Notebook: stepwise redesign of a two-helix minibinder against an XRE family regulator

The target was a DNA-binding transcriptional regulator of the XRE family from Nonomuraea soli; the stretch modelled may be one domain of it. Regulators of this family typically recognise DNA through a helix-turn-helix fold.

Target sequence: MRTTTAPPARRPMVRLRTSQWDRIKRAHGYTTDEACAQKLQVARTTITRIKSGDVEPSQKFIAALLWHFQGARFEDLFEVVVSSNAAEPTR

The binder was a minibinder of 87 residues, mostly two long helices joined by a glycine-rich loop.

Starting binder sequence: MKKEDTEKQIEEFAKALEEDFKKFEKLDEEYEKKIEKAEKNGGNGGPPAGFTLKYKQKMARRINRRIDKFRKKIEKEEKKEEKKEKK

Predicted structure:
Amino acid sequence: MRTTTAPPARRPMVRLRTSQWDRIKRAHGYTTDEACAQKLQVARTTITRIKSGDVEPSQKFIAALLWHFQGARFEDLFEVVVSSNAAEPTR
Amino acid sequence: MKKEDTEKQIEEFAKALEEDFKKFEKLDEEYEKKIEKAEKNGGNGGPPAGFTLKYKQKMARRINRRIDKFRKKIEKEEKKEEKKEKK
């Protein structure tokens, strides 16, 4: 049964945990998103859009982040949304 | 490690993640179909309790293992290169 807007069922959706992002970048010596963007070699606007949820993090972004911030685990920085009938979707 | 080598290794890691995500996507599609069929047959619907948590844990575990293996492989190769350069 599809009672609401049908979610894309093609893959799990990944979202950046913005508060954890802010903590981990500071732990690694970065005070701004721009400094971190330069390290990751991505545009600052890409980070802004990922933080707002407008753009899903790419596999390359995930790989670069985990590689450069040693000690960070995937679940610390990202959350996964699956197409299950979880009782509590985001919010 | 050299900048170009680091970017190549990150790209290889990203490609491995892409393949993992395709596998997880297929499992998610199969599960969605099971939920849909159960709802049509008048069942309670919904996934088994804990499916979302177990799925998230499995995905995170696999990704963390890949980065751990990847870093260990690179450390090994760097030590071999360092040894040869001393000649």
């Amino acid at each position: 049964m599809r009672t609401t807007t049908a979610p894309p069922a093609r893959r799990p959706m990944v979202r950046l945990r913005t508060s954890q992002w802010d903590r981990i970048k500071r732990a690694h010596g970065y005070t701004t998103d721009e400094a971190c963007a330069q390290k990751l070699q991505v545009a600052r606007t890409t980070i802004t859009r990922i933080k707002s949820g407008d753009v899903e993090p790419s596999q390359k972004f995930i790989a670069a982040l985990l590689w450069h911030f040693q000690g960070a685990r995937f679940e610390d920085l990202f959350e996964v949304v699956v197409s299950s009938n979880a009782a509590e979707p985001t919010r | 490690m050299k900048k170009e080598d680091t970017e190549k290794q990150i790209e290889e890691f990203a490609k491995a993640l892409e393949e993992d995500f395709k596998k997880f996507e297929k499992l998610d599609e199969e599960y969605e179909k099971k939920i849909e069929k159960a709802e049509k047959n008048g069942g309670n619907g919904g996934p088994p309790a804990g499916f979302t948590l177990k799925y998230k844990q499995k995905m995170a575990r696999r990704i963390n293992r890949r980065i751990d293996k990847f870093r260990k492989k690179i450390e090994k190769e760097e030590k071999k290169e360092e040894k040869k350069e001393k000649k």

The site on the target combined greasy and charged surface. One target helix offered Gln59, Lys60, Ile62, Ala63, Leu66 and Trp67. Beside it lay Arg73, Phe74 and Glu75, a basic stretch at Arg10 and Arg11 next to Pro12 and Val14, and a chain end running through Val80 and Val82. In the starting model, binder helix 1 covered the Trp67 helix with Thr6, Ile10, Phe13 and Leu17, then reached the arginines with Glu25. Helix 2 met Pro12, Val80 and Val82 through Thr52, Tyr55 and Met59, and Arg73 through Asn64 and Asp68.

All structures here were computed, and every verdict on binding is likewise a calculation, taken from how a structure prediction model rated the interface, not a measurement. Each round altered the incumbent, the best design so far, and a variant replaced it only if it was predicted to bind better.

1. Round 1 tested E25L on helix 1. The swap was expected to hurt binding badly, and the starting design stayed the incumbent. Glu25 had rested against the target's Arg11. The variant gave no pose reliable enough to read contacts from, but leucine has no negative charge to offer an arginine, which may be part of the reason.

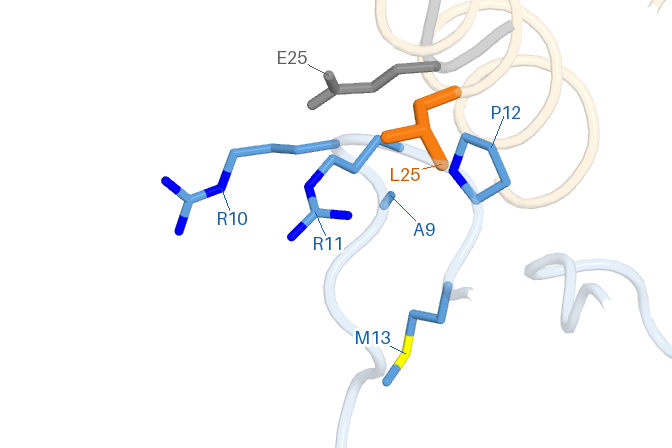
Close-up of E25L laid onto the earlier design's pose, with the old side chain in gray, the new one in orange and target residues Ala9, Arg10, Arg11, Pro12 and Met13 in blue. Here and below, any dashes link polar atoms that lie close in one sampled model; a bond that most other predictions lack is treated as absent in the text.

2. Round 2 tested L17H, also on helix 1. Predicted affinity decreased sharply, and the incumbent stood. Leu17 had lain over Gln59, Ile62 and Ala63 of the target. No trustworthy pose came back for His17; a polar ring is probably a poorer partner than leucine for the greasy Ile62 and Ala63.

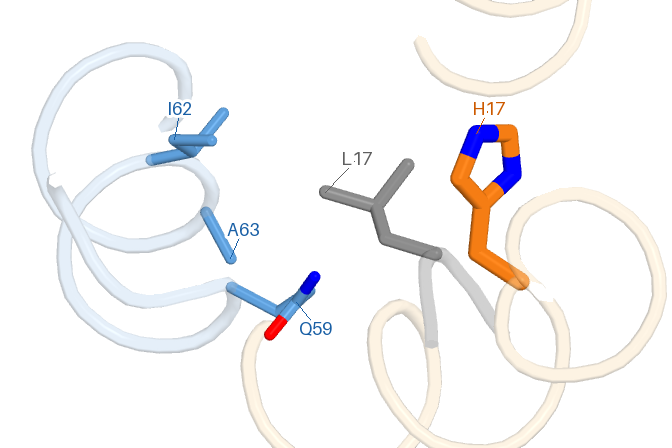
Close-up of L17H laid onto the earlier design's pose, with target residues Gln59, Ile62 and Ala63.

3. Round 3 combined E7R/E11H on helix 1 with I63L on helix 2. By the score the triple variant was far inferior, and it was dropped. Glu7 had grazed the target's Gln41, Glu11 had grazed Lys60, and Ile63 had sat on Phe74. The new pose was too uncertain to interpret, so the contacts give no reason for the drop, and the three swaps cannot be separated.

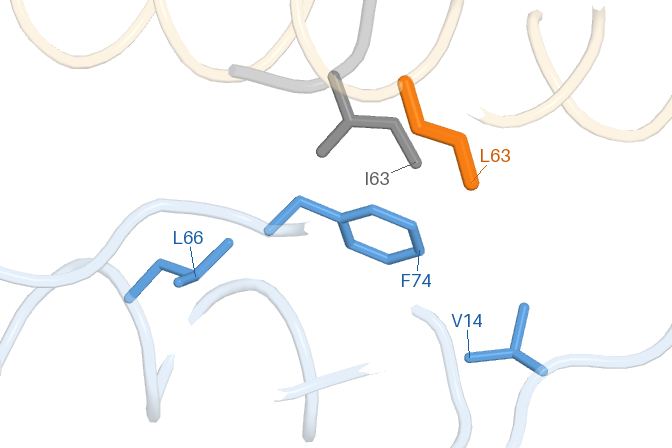
Close-up of I63L, with target residues Val14, Leu66 and Phe74.

4. Round 4 tested A60S on helix 2. The modelled interaction got stronger, and A60S became the incumbent. Ala60 had lain against the target's Glu75; Ser60 only grazed Phe74 and Glu75. The whole pose shifted, and Phe21, Phe24 and Tyr55 each gave up a contact, with Val14, Pro12 and Val82 respectively. The modelled contacts therefore do not explain the gain.

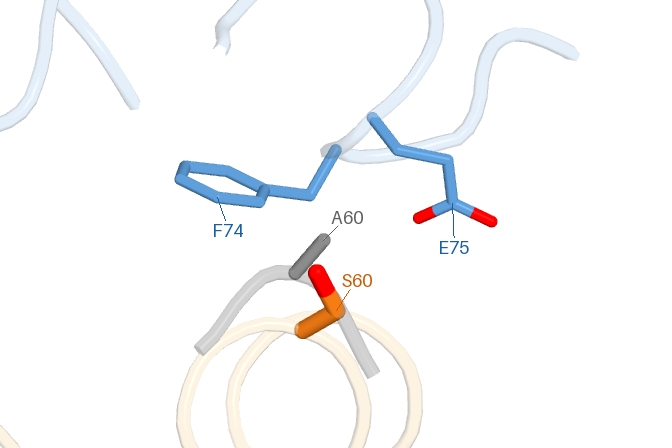
Close-up of A60S, with target residues Phe74 and Glu75.

5. Round 5 combined E11T on helix 1 with S60G/I67L on helix 2. Predicted affinity was essentially unchanged, so the incumbent stayed. Thr11 lost the light touch on Lys60, Gly60 grazed only Phe74, and Leu67 reached Trp67 as well as Leu66. Elsewhere Gln9 gained Trp67, while Thr6 lost it and Ile10 and Leu17 each lost a contact. These gains and losses may have roughly cancelled.

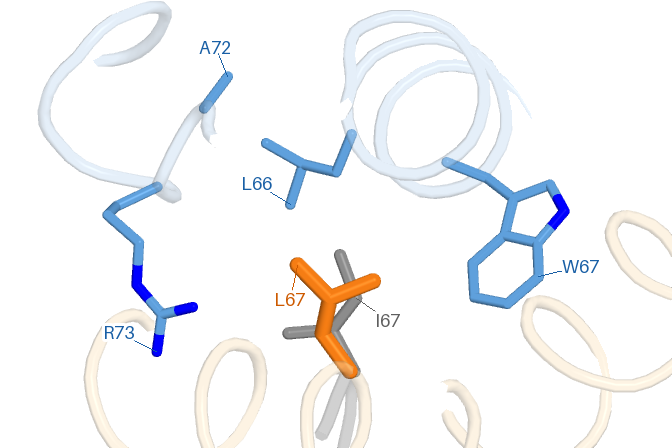
Close-up of I67L, with target residues Leu66, Trp67, Ala72 and Arg73.

6. Round 6 tested F24L on helix 1. The swap was expected to hurt, and it was not kept. Since the shift in round 4, Phe24 had had no lasting contact with the target, and Leu24 had none either. The one loss seen was elsewhere: the side chain of the binder's Lys56 no longer hydrogen-bonded to the backbone of the target's Val80. How a swap at position 24 led to that is not clear from the contacts.

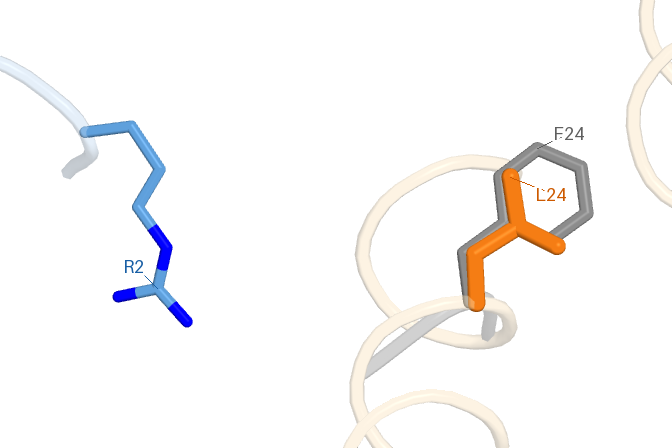
Close-up of F24L, with target residue Arg2.

7. Round 7 combined T6Q/F13I on helix 1 with T52F on helix 2. The triple variant was superior by the score and became the incumbent. Phe52 replaced a light touch on Val82 with broad contact across Pro12, Val80, Val81 and Val82. Ile13 kept Ala63 and exchanged Leu66 for Trp67, while Gln6 lay lightly by Trp67 and His68. Gln9 and Arg71 also gained Trp67, though Lys56 lost its bond to Val80. A large greasy ring suits a proline and three valines, so T52F is a plausible contributor, but it was never tried alone.

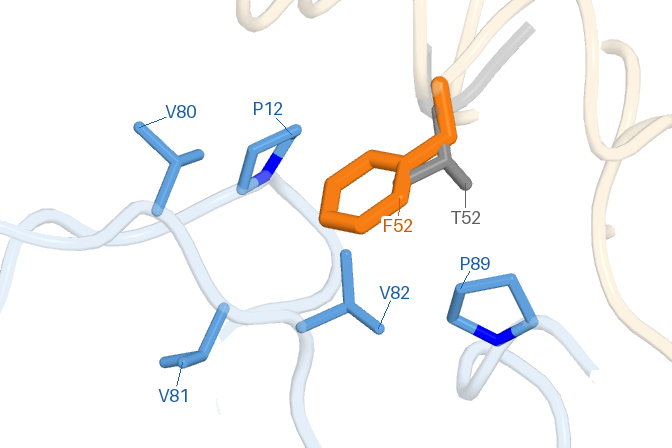
Close-up of T52F, with target residues Pro12, Val80, Val81, Val82 and Pro89.

8. Round 8 combined L17D/F21L/D28S on helix 1 with F52L on helix 2. Predicted affinity decreased, and the incumbent held. Leu52 kept only Val82 of the four residues Phe52 had covered. Asp17 left Ala63 for Gln59, Leu21 stayed on Gln59, and Ser28 lost Asp28's contact with Arg11. The smaller side chain at 52 and the missing charge at 28 both fit the result, but neither can be singled out.

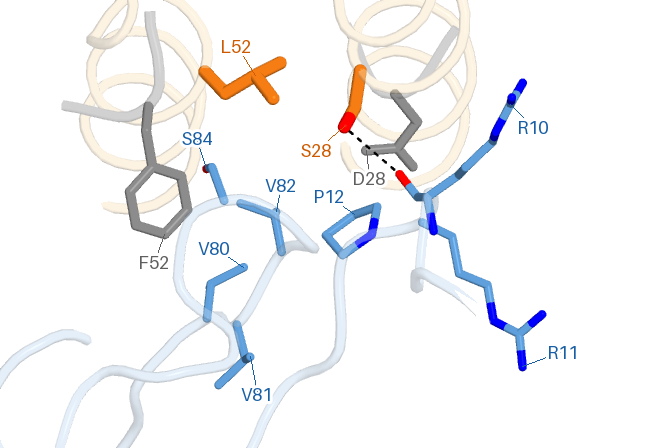
Close-up of F52L and D28S, with target residues Arg10, Arg11, Pro12, Val80, Val81, Val82 and Ser84.

9. Round 9 combined M1E at the start of the chain, Y31W on helix 1 and G45W in the loop. The model saw no real difference, and the incumbent stayed. Tyr31 had lain across Arg10, Arg11, Pro12 and Val82. Trp31 kept the last three and hydrogen-bonded to the backbone of Arg10. Glu1 lost a faint touch on Trp67, and position 45 was clear of the target before and after. One large aromatic ring seemingly did the work of another at 31.

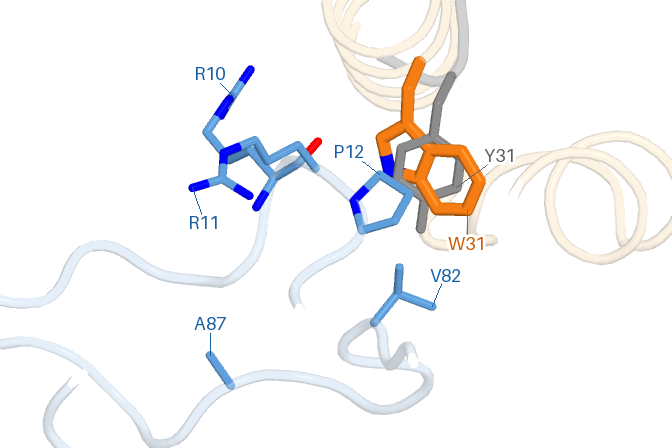
Close-up of Y31W, with target residues Arg10, Arg11, Pro12, Val82 and Ala87.

10. Round 10 combined E7Q on helix 1 with S60A/N64D on helix 2. The modelled interaction got weaker, and the variant was discarded. Asn64 had contacted Arg73 and hydrogen-bonded to Glu75 and to the backbone of Phe74. Asp64 gained a salt bridge with Arg73, but its negative charge also sat close to that of Glu75. The pose moved, and Tyr31 and Asp28 lost their arginine contacts. Repulsion from Glu75 may have mattered, though S60A also undid the swap from round 4.

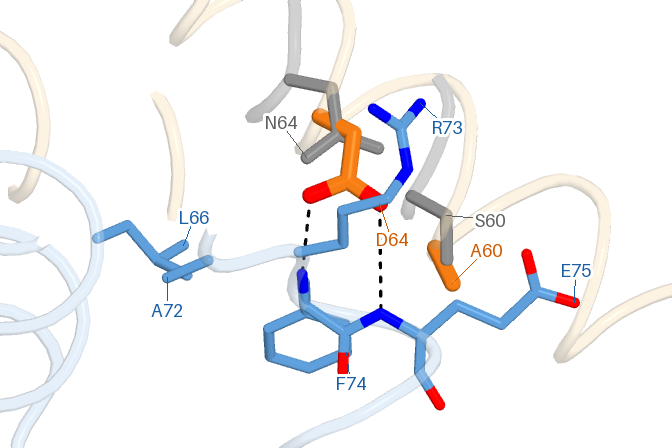
Close-up of N64D and S60A, with target residues Leu66, Ala72, Arg73, Phe74 and Glu75.

11. Round 11 combined Q9M/E11N/E18K, all on helix 1. Predicted affinity held level, and the incumbent was kept. Met9 stayed on Trp67 as Gln9 had. Asn11 gave up Glu11's salt bridge with Lys60 and only brushed that lysine, while position 18 touched Gln59 lightly either way. Leu17 gained Ile62, and Phe70 lost Trp67. The salt bridge was apparently not indispensable, at least in this combination.

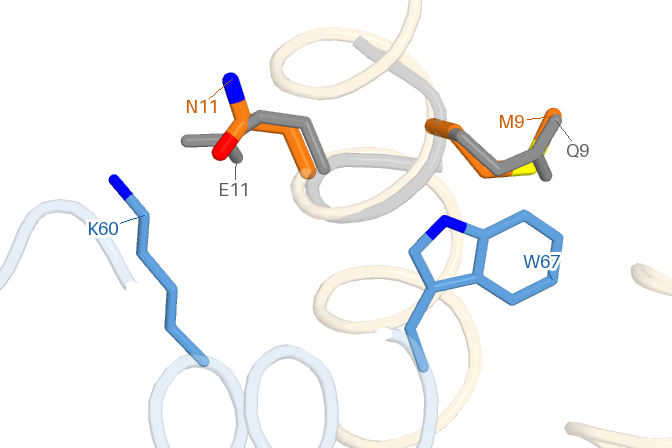
Close-up of E11N and Q9M, with target residues Lys60 and Trp67.

12. Round 12 combined Y31K on helix 1 with K56V/R71K on helix 2. The variant was far inferior by the score, and the incumbent remained. Lys31 lost all of Tyr31's contacts with Arg10, Arg11, Pro12 and Val82, and Glu39 lost its salt bridge with Arg10. Val56 stayed on Val80. Lys71 kept its hydrogen bonds to the backbone of Leu66 and Trp67 but dropped Gln70. A positive charge facing two arginines is a likely problem, though not one shown in isolation.

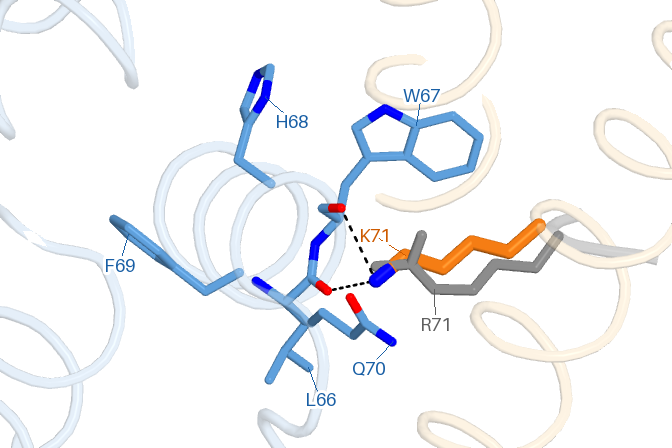
Close-up of R71K, with target residues Leu66, Trp67, His68, Phe69 and Gln70.

13. Round 13 tested A49N at the start of helix 2. The swap made no appreciable difference to predicted affinity, and it was not carried forward. Neither Ala49 nor Asn49 held any lasting contact with the target, which fits the flat result.

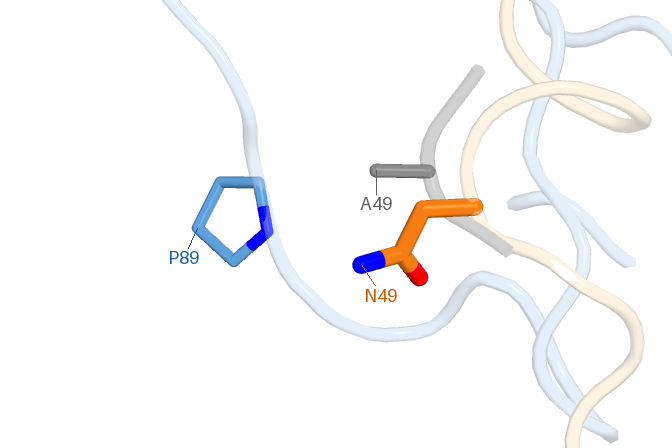
Close-up of A49N, with target residue Pro89.

14. Round 14 combined K3R/I13S on helix 1, G46R in the loop and R71N on helix 2. The set was expected to hurt binding severely, and the incumbent stayed. Ser13 lost Ala63 and merely brushed Trp67. Asn71 lost Arg71's hydrogen bonds to the backbone of Leu66 and Trp67. Arg3 let go of Gln41, and position 46 touched nothing in either design. Small polar side chains probably could not replace the greasy cover at 13 or the reach at 71, but the swaps came together.

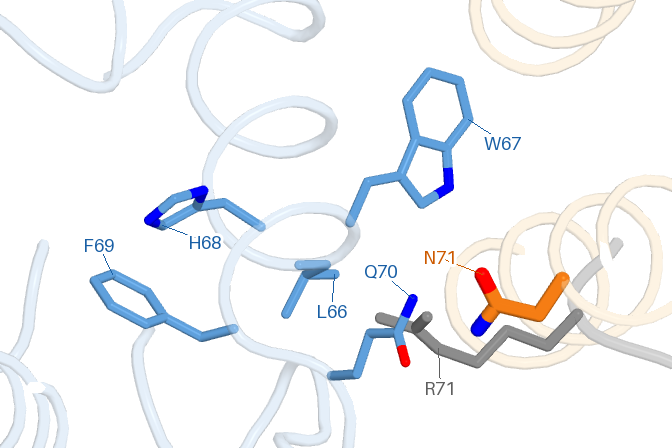
Close-up of R71N, with target residues Leu66, Trp67, His68, Phe69 and Gln70.

15. Round 15 combined Y31K on helix 1 with A49E/F52W on helix 2. Predicted affinity decreased, and the variant was set aside. Lys31 again had no steady hold on the target, and Glu39 again lost Arg10. Trp52 kept Pro12 and Val82 but lost Val80 and Val81, while Glu49 made no contact. Like charges near Arg10 and Arg11 could again be part of the cause, alongside the poorer cover at 52.

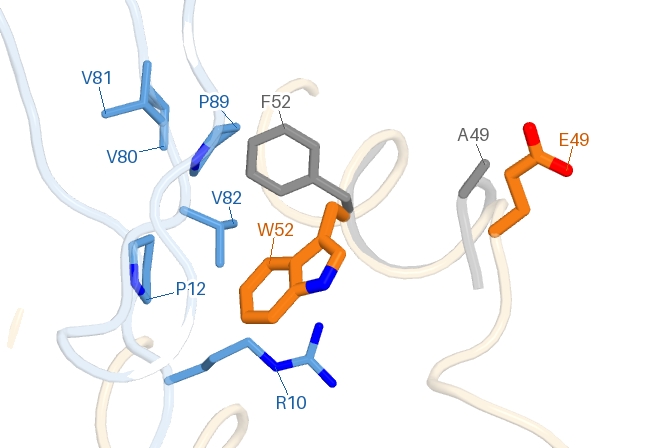
Close-up of F52W and A49E, with target residues Arg10, Pro12, Val80, Val81, Val82 and Pro89.

16. Round 16 combined K3E/Q9Y/A14V/F21Y, all on helix 1. The modelled interaction got stronger, and the variant became the incumbent. Glu3 exchanged Lys3's contact with Gln41 for a salt bridge with Lys39. Tyr9 stayed on Trp67, Val14 on Lys60 and Tyr21 on Gln59, each through a larger side chain than before. Met1 also came to rest on Trp67. Added aromatic surface at Trp67 and an opposite charge for Lys39 both make chemical sense, but credit belongs to the set.

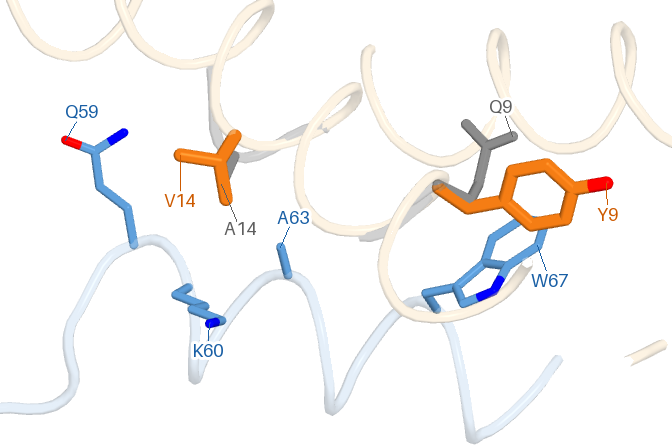
Close-up of A14V and Q9Y, with target residues Gln59, Lys60, Ala63 and Trp67.

17. Round 17 tested K76R near the end of helix 2. The score barely moved, and the incumbent stayed. Neither side chain touched the target, and the swap preserved the positive charge. The salt bridge between Glu3 and Lys39 disappeared from the model without a matching drop, which suggests that it contributed little.

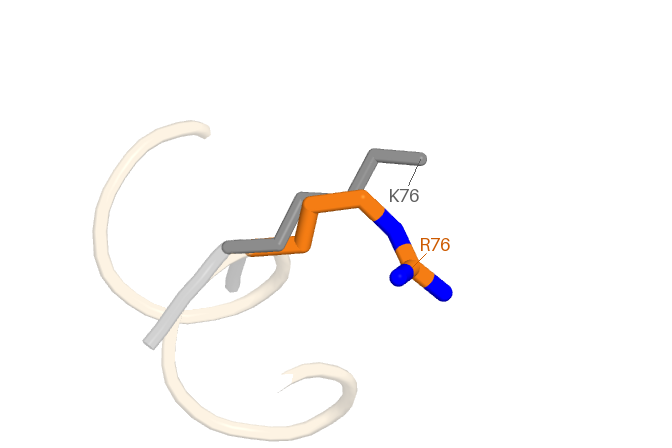
Close-up of K76R, with no target residue close enough to be drawn.

18. Round 18 combined Y55N/M59S/R71K, all on helix 2. The variant was expected to bind far worse, and it was rejected. Tyr55 had covered Pro12 and Val80, Met59 had covered Val14 and Phe74, and Arg71 had held the end of the Trp67 helix. No dependable pose was returned. Two greasy side chains had given way to small polar ones, a plausible cause, although R71K changed alongside them.

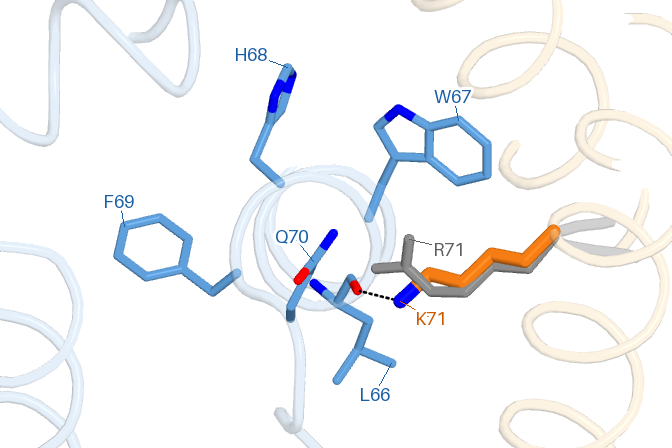
Close-up of R71K, with target residues Leu66, Trp67, His68, Phe69 and Gln70.

19. Round 19 combined E7Q on helix 1, I74A on helix 2 and K87Q at the chain end. Predicted affinity increased, and the variant became the incumbent. Gln7 stayed on Gln41, Ala74 only skimmed the Trp67 that Ile74 had covered, and position 87 was free of the target throughout. Glu3 lost Lys39, Phe70 lost Trp67, and Arg71 lost one of its two backbone hydrogen bonds. With contacts lost and none gained, the modelled interface does not account for the improvement.

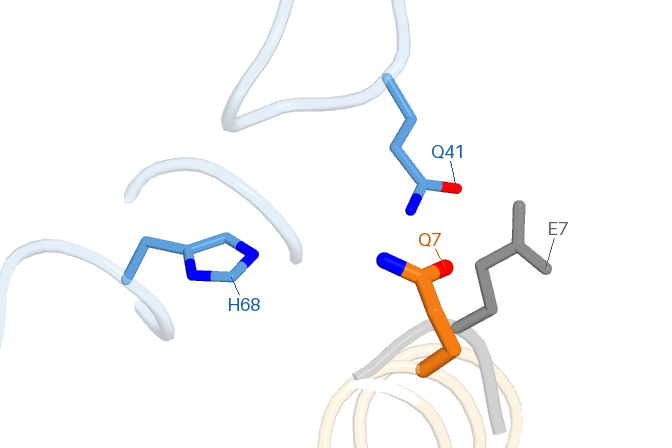
Close-up of E7Q, with target residues Gln41 and His68.

The round 19 variant was the best design overall, and was predicted to bind far more strongly than the starting one.

Final binder sequence: MKEEDQQKYIEEIVKALEEDYKKFEKLDEEYEKKIEKAEKNGGNGGPPAGFFLKYKQKMSRRINRRIDKFRKKAEKEEKKEEKKEKQ

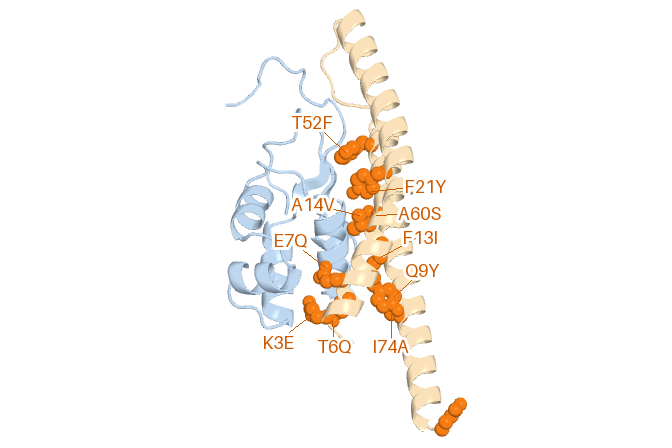
The whole final complex, with the target in pale blue, the binder in pale orange and the side chains that differ from the start as orange spheres.

What this target wants from a binder, as far as the predictions go, is a greasy face with charge placed at its edges. Along helix 1, they favor hydrophobic side chains over the Trp67 helix: leucine at 17, where histidine alone was very costly, and isoleucine at 13, where serine appeared in a much weaker set. Tyrosine at 9 belonged to an improved set, but glutamine and methionine also held Trp67. Phenylalanine is favored at 24, for reasons the contacts leave open.

Near Arg10 and Arg11, the predictions favor glutamate at 25 and an aromatic residue at 31. Tryptophan was tolerated at 31, while lysine was present in two weaker sets. Aspartate at 28 probably helps too, though its loss was only tested in company.

On helix 2, phenylalanine at 52 looks best against Pro12 and the valines; leucine and tryptophan covered less, both in weaker sets. Tyr55, Met59 and Arg71 are better left alone, since every set that altered them fell far behind, though none was changed singly. Serine at 60 was favored over alanine. Asparagine at 64 suits a spot between Arg73 and Glu75, where aspartate risks repulsion.

The main things to avoid are positive charge facing the arginines, negative charge crowding Glu75, and polar swaps in the greasy core of the interface. Positions clear of the target, such as 49 and 76, offered little to gain or lose in the swaps tried. Salt bridges to Lys39 and Lys60 appear optional.